Q: What surface of the target, an N-acetyltransferase from Oscillospiraceae, does this 83-residue minibinder cover?
Target: MSLLAYSDGRVVGRIDSAVIASRFDGSKKAYLDWICVLKSYRHKGVAQKLMGALRRALKEEGIDTLVGLTASNGEAQSFYKSVPNSIMRDTGIWIDIS
Starting binder: MSEQLRQILQFLERLLEEAEEDPDAYFFGYDAGDEEGDEPVPVTITRETMPPSEMREEFKLLRRAKRELRRRLLRRRRERERQ

Modelled complex:
């Protein structure tokens, strides 16, 4: 599921997710693939609105979990800490399969 | 080309322009950037809806943009390390 943020008739941000069917617990989870806001529109609530809208849309589809790998920089971490009911629960891993 | 796809192309072009001026603002493609403190701007959130053929084109554009963004960020980081 992908959502676009429009301001003044132009796309200024987006949030992308993909649904994963977990074999571990039999549930469906959404994976947060990318969230991005143009620099000129940052610190103005756009990313919070994108995340809020994604969480509502996922809830409407019966998906109760959103997971992702987060950028380690302070701005990204501050954003994710601001998301309601968010926790840093597990450690992520990247494996190059080439 | 649909209006939504055109808007996405323009968004990606602007994103890459901003990354040339300040590559640290686009941290490896996971750029959320928003915190408290600034005045909110009005935005409308719309679900992306396109025919399958346009979705395939968008995917190619997104992949190229994300790859280019990552390449520019790494190049800028190496230049700073040489100073």

A: It covers the target's N-terminal strands, the strand around W34 and C36, and the loop and helix that follow. The binder's first helix lies across the sheet, a long loop follows the target's loop, and a short strand pairs with the sheet's edge. All structures and binding changes here are computed, not measured in a lab.

Q: Which way does predicted affinity move with binder swaps F to R at position 11 and R to Y at position 14?

A: Sharply downward. In the first helix, F11 rests on target V11 through R14, C36 and L38, while binder R14 touches L38. The variant has no reliable placement. Putting a charge on that largely nonpolar patch is a plausible cause, though neither swap is tested alone.

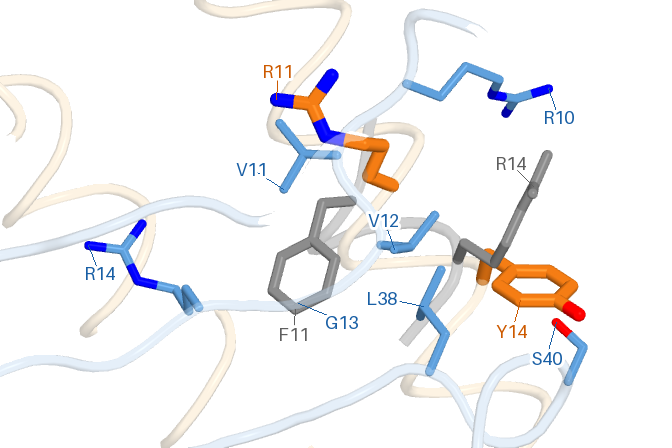
F to R at position 11 and R to Y at position 14 near target V11, R14 and L38, with old side chains gray, new ones orange and target residues blue. Dashes in these pictures mark polar contacts in a single prediction; the text counts only contacts that most of the models share.

Q: Do E to Q at position 36 and I to R at position 45 push predicted affinity up or down?

A: Down. Loop position 36 has no steady contact either way. On the binder's strand, I45 nestles among target L3, A5, K49, L50 and A53. Arginine keeps only L3 and pairs with E61, and the binder repositions. The salt bridge probably cannot replace the hydrophobic packing.

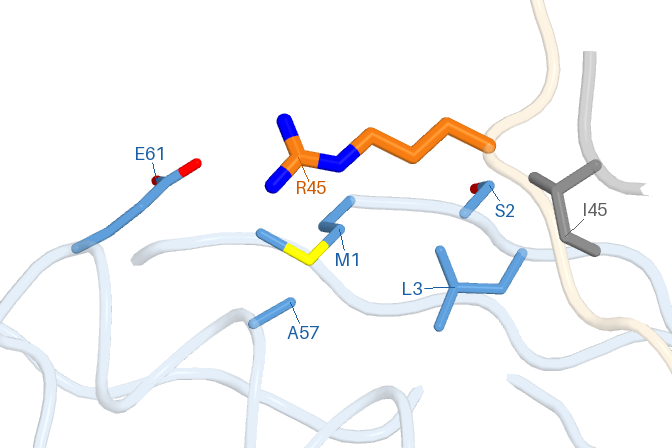
I to R at position 45, with target L3 and E61.

Q: Does the variant with F to P at position 27 lose or gain affinity?

A: It is predicted to gain, and becomes the running best. This loop residue only grazes the target, at A71 before and N73 after. Elsewhere, binder E18 gains hydrogen bonds to target S40, and binder G37 forms backbone bonds with H43. Proline restricts the backbone, so it may favor a loop shape that fits.

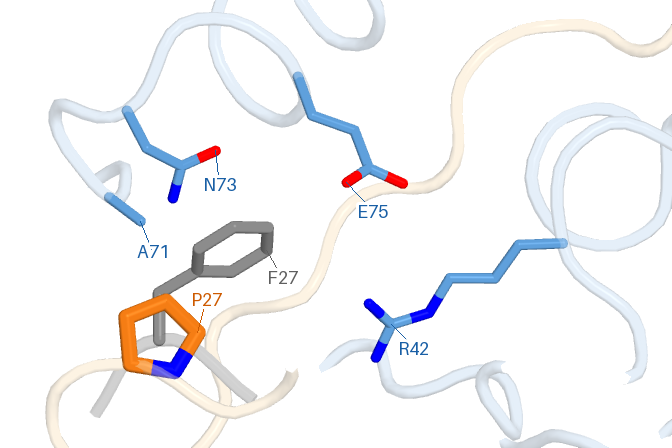
F to P at position 27, with target A71 and N73.

Q: Is the binder worse than the running best after D to E at position 31?

A: No, it is predicted to bind about the same. Loop residue D31 skims target W34, I35, A71 and A76. The longer glutamate settles against A76 and Y80, but binder E18 loses its bond to the target's S40 backbone, so the changes may cancel.

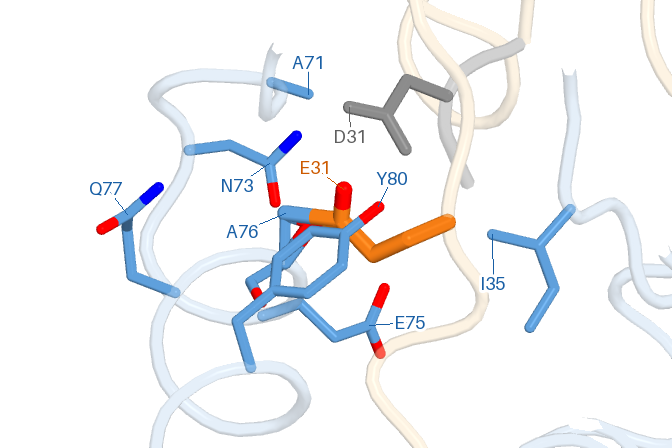
D to E at position 31, with target A76 and Y80.

Q: Predict the direction in which Y to A at position 30 shifts affinity.

A: Neither; affinity is likely unchanged. Alanine touches target W34 just as tyrosine does, suggesting the ring adds little in this loop arrangement.

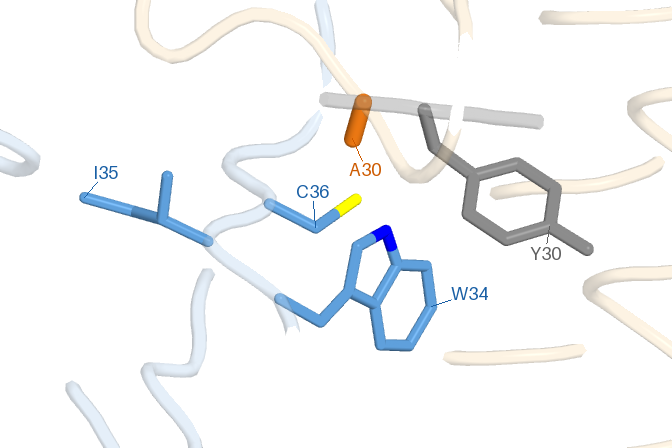
Y to A at position 30, with target W34.

Q: Does G to V at position 29 push affinity up or down?

A: Down, by prediction. Glycine brushes target W34, and valine merely brushes I35. Binder Q7 and E18 lose hydrogen bonds to target G9 and S40, respectively. A branched side chain may deny the loop a shape that glycine allows.

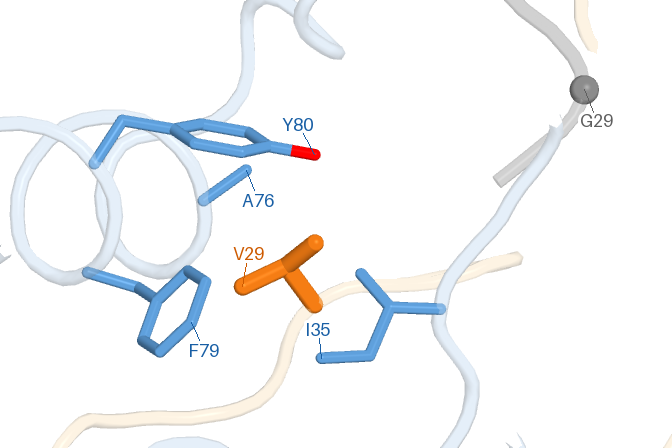
G to V at position 29, with target I35.

Q: Does P to D at position 40 lose or gain affinity relative to the running best?

A: Neither is predicted. Loop residue P40 hardly reaches target K44, whereas aspartate forms a salt bridge with K49. Binder E39 also pairs with K44, but V41 loses its backbone bond to that residue. Exposed charge pairs compete with water and often add little.

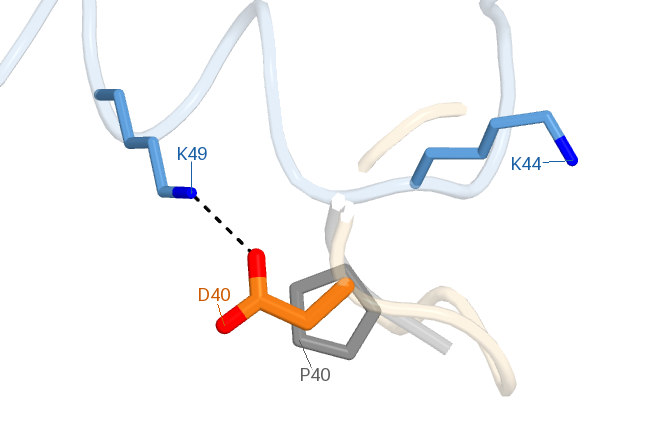
P to D at position 40, with target K44 and K49.

Q: Is the binder worse after E to Q at position 18 and A to G at position 32?

A: Yes, it is predicted to bind worse. In the first helix, E18 touches target L38 and hydrogen-bonds to K39 and S40. Glutamine keeps the L38 and K39 contacts but loses S40. Loop position 32 stays marginal, while binder Y26 leaves target C36 and K39. Either the lost charge or a looser loop could be responsible.

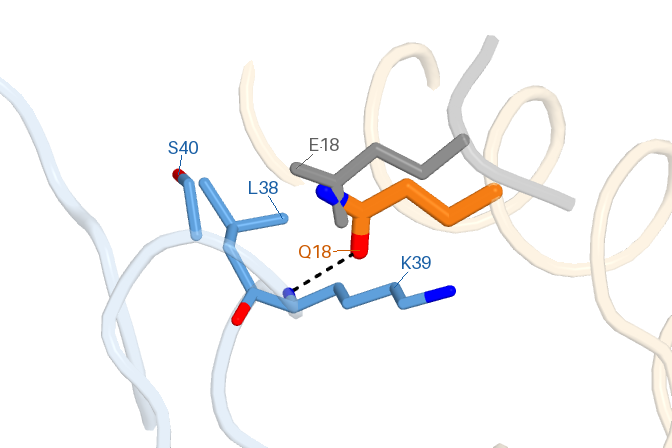
E to Q at position 18, with target L38, K39 and S40.

Q: Which way do E to K at position 48 and E to Q at position 58 shift affinity?

A: Downward; affinity likely drops. E48, just past the binder's strand, and E58, on its second helix, both form salt bridges with target R14. Glutamine offers only a hydrogen bond. Lysine pairs with target D16 but brings positive charge beside R14, which seems to prefer acidic neighbors.

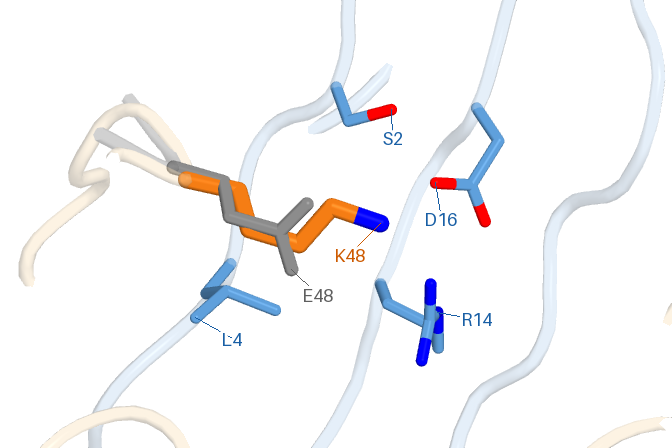
E to K at position 48, with target R14 and D16.

Q: Do E to N at position 18 and E to G at position 35 push affinity up or down?

A: Down, in the prediction. The shorter asparagine holds target K39 but misses L38 and S40. In the loop, glycine gives up E35's hydrogen bond to target H43 and its contact with E75. Both sites lose interactions, so the cost cannot be assigned to one.

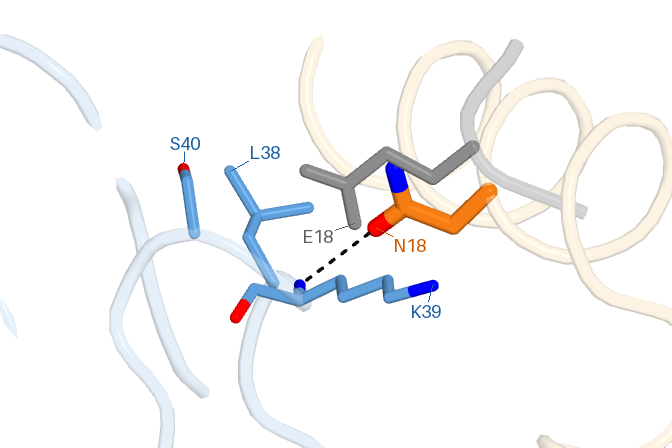
E to N at position 18, with target L38, K39 and S40.

Q: With Y to I at position 30 and P to V at position 42, does the binder lose or gain affinity?

A: Neither, the prediction suggests. Isoleucine trades tyrosine's contact with target W34 for A76 and Y80. Valine, just before the binder's strand, loses proline's backbone bond to target S7, and backbone bonds to H43 and K44 also go. The new nonpolar contact may offset those losses.

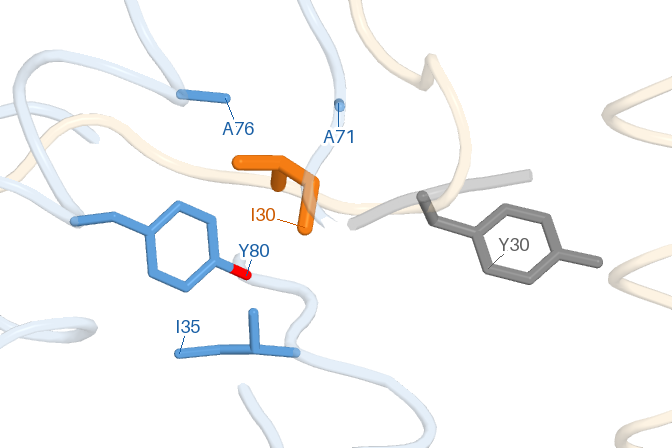
Y to I at position 30, with target A76 and Y80.

Q: Is the binder worse than the running best after A to D at position 25?

A: Yes, predicted binding is weaker. Loop residue A25 lies against target K39 and bonds to R42 through its backbone. Aspartate forms a salt bridge with R42 but sits near the negative E75, and binder Y26 loses target C36 and K39. Repulsion and loop displacement probably outweigh the new pairing.

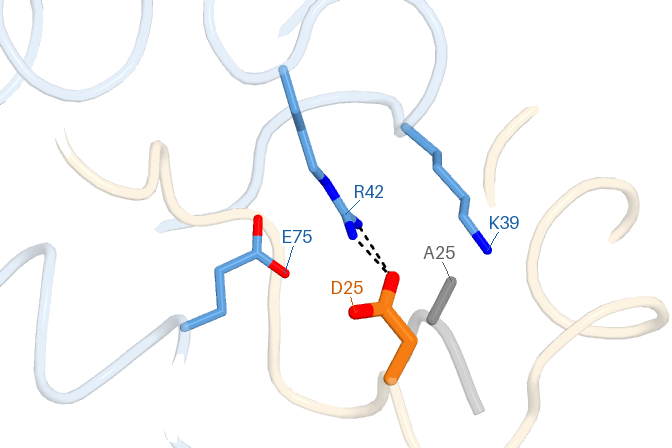
A to D at position 25, with target K39, R42 and E75.

Q: Predict how Y to S at position 26 shifts affinity.

A: Downward; affinity likely drops. Tyrosine reaches from the loop to target C36 and hydrogen-bonds to the K39 backbone. The small serine only grazes N73, and binder A25 also loses its hold on target K39 and R42. The ring appears to anchor this stretch.

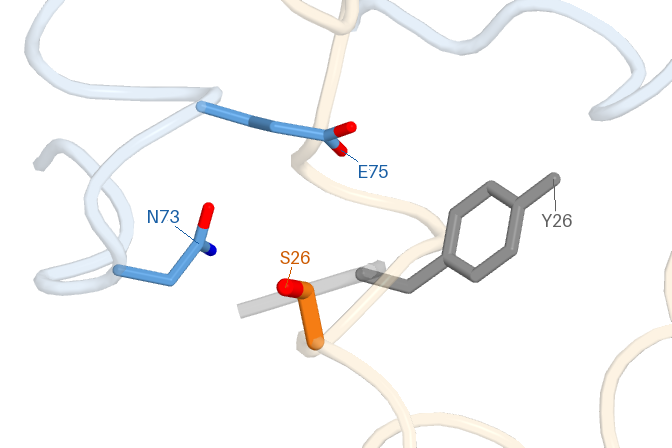
Y to S at position 26, with target N73 and E75.

Q: Do D to G at position 31 and E to R at position 36 push affinity up or down?

A: Up, by prediction, making this design the running best. Where D31 only skims the surface, G31 makes backbone hydrogen bonds with target I35, V37 and R42. Binder Y30 now lies against target A76 and F79. Position 36 remains peripheral, near target Q48. Glycine plausibly lets the loop approach more closely, though the arginine's share is not separated.

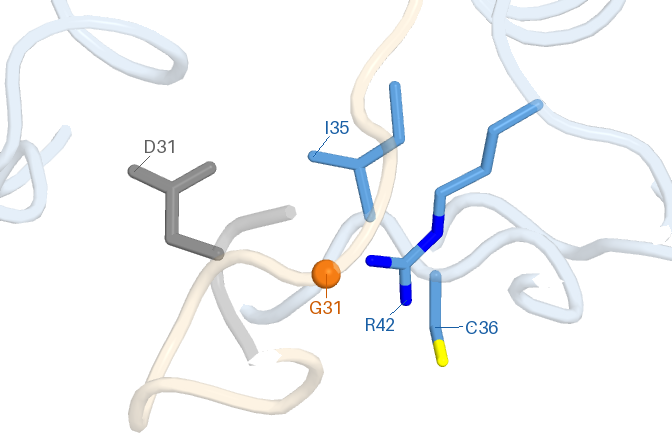
D to G at position 31, with target I35, C36 and R42.

Q: Does the variant with T to E at position 46 lose or gain affinity?

A: Neither is expected. Both residues make the strand's backbone bond with target L4 and touch Y6. That pairing uses main-chain atoms, which may explain the tolerance.

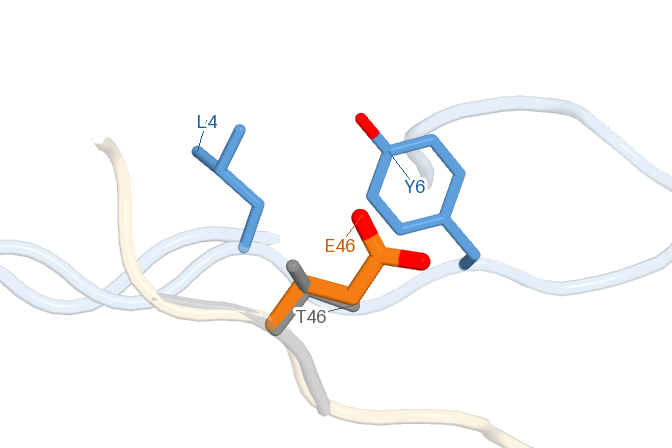
T to E at position 46, with target L4 and Y6.

Q: Is the binder worse after Y to G at position 26 and Y to A at position 30?

A: Yes, it is predicted to bind far worse. G26 loses target C36 and K39, managing only a backbone bond to R42. Y30 in the running best contacts target I35, A76, F79 and Y80, of which alanine keeps just F79. Binder G31 also loses its bond to I35. Alanine is tolerated in the earlier loop arrangement, but the ring may matter more here.

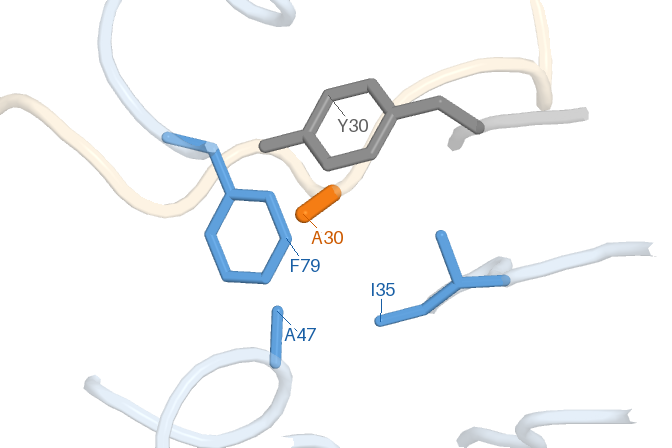
Y to A at position 30, with target I35 and F79.

Q: Which way do Y to G at position 26 and E to L at position 48 shift affinity?

A: Steeply downward, according to the prediction. Glycine again loses tyrosine's contacts with target C36 and K39. Leucine keeps the backbone bond to target S2 but loses the L4 contact and the salt bridge with R14. Losing holds at separate sites probably compounds the damage.

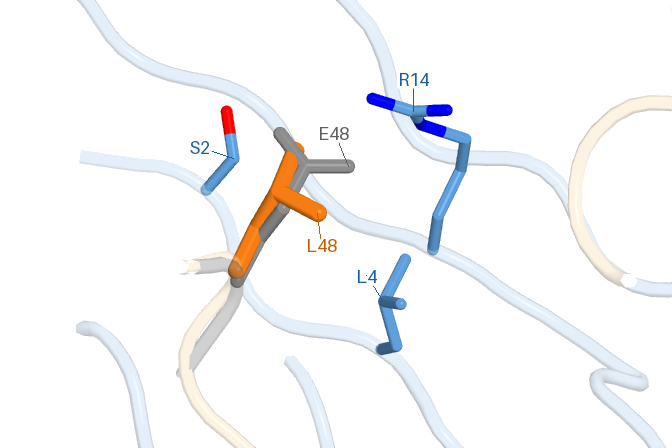
E to L at position 48, with target S2, L4 and R14.

Q: Which design is best overall?

A: The one combining F to P at position 27, D to G at position 31 and E to R at position 36. It is predicted to bind far better than the start, with a confidently modelled interface.
Final binder: MSEQLRQILQFLERLLEEAEEDPDAYPFGYGAGDERGDEPVPVTITRETMPPSEMREEFKLLRRAKRELRRRLLRRRRERERQ

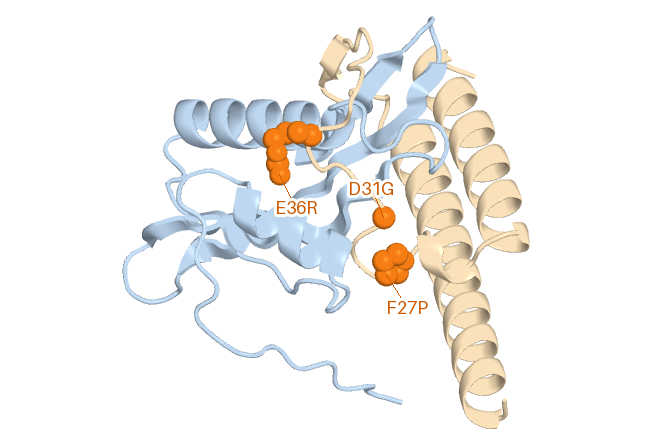
The final complex, with the target pale blue, the binder pale orange and side chains that differ from the start as orange spheres.

Q: What does this target want from a binder?

A: The predictions favor nonpolar anchors at binder F11, across the target's sheet, and I45, among target L3, L50 and A53, with backbone pairing along the sheet's edge. They favor glutamates at binder positions 48 and 58 facing target R14, and at 18 beside K39 and S40. These preferences rest on contacts and paired swaps.

In the binder's loop, they favor a small A25, an aromatic Y26 reaching target C36 and K39, proline at 27, glycine at 29 and probably 31, and Y30 against target A76, F79 and Y80. Positions 40 and 46 tolerate acidic swaps. They argue against charging the nonpolar anchors, shrinking Y26, removing the acids around target R14, or adding a salt bridge at the expense of existing packing.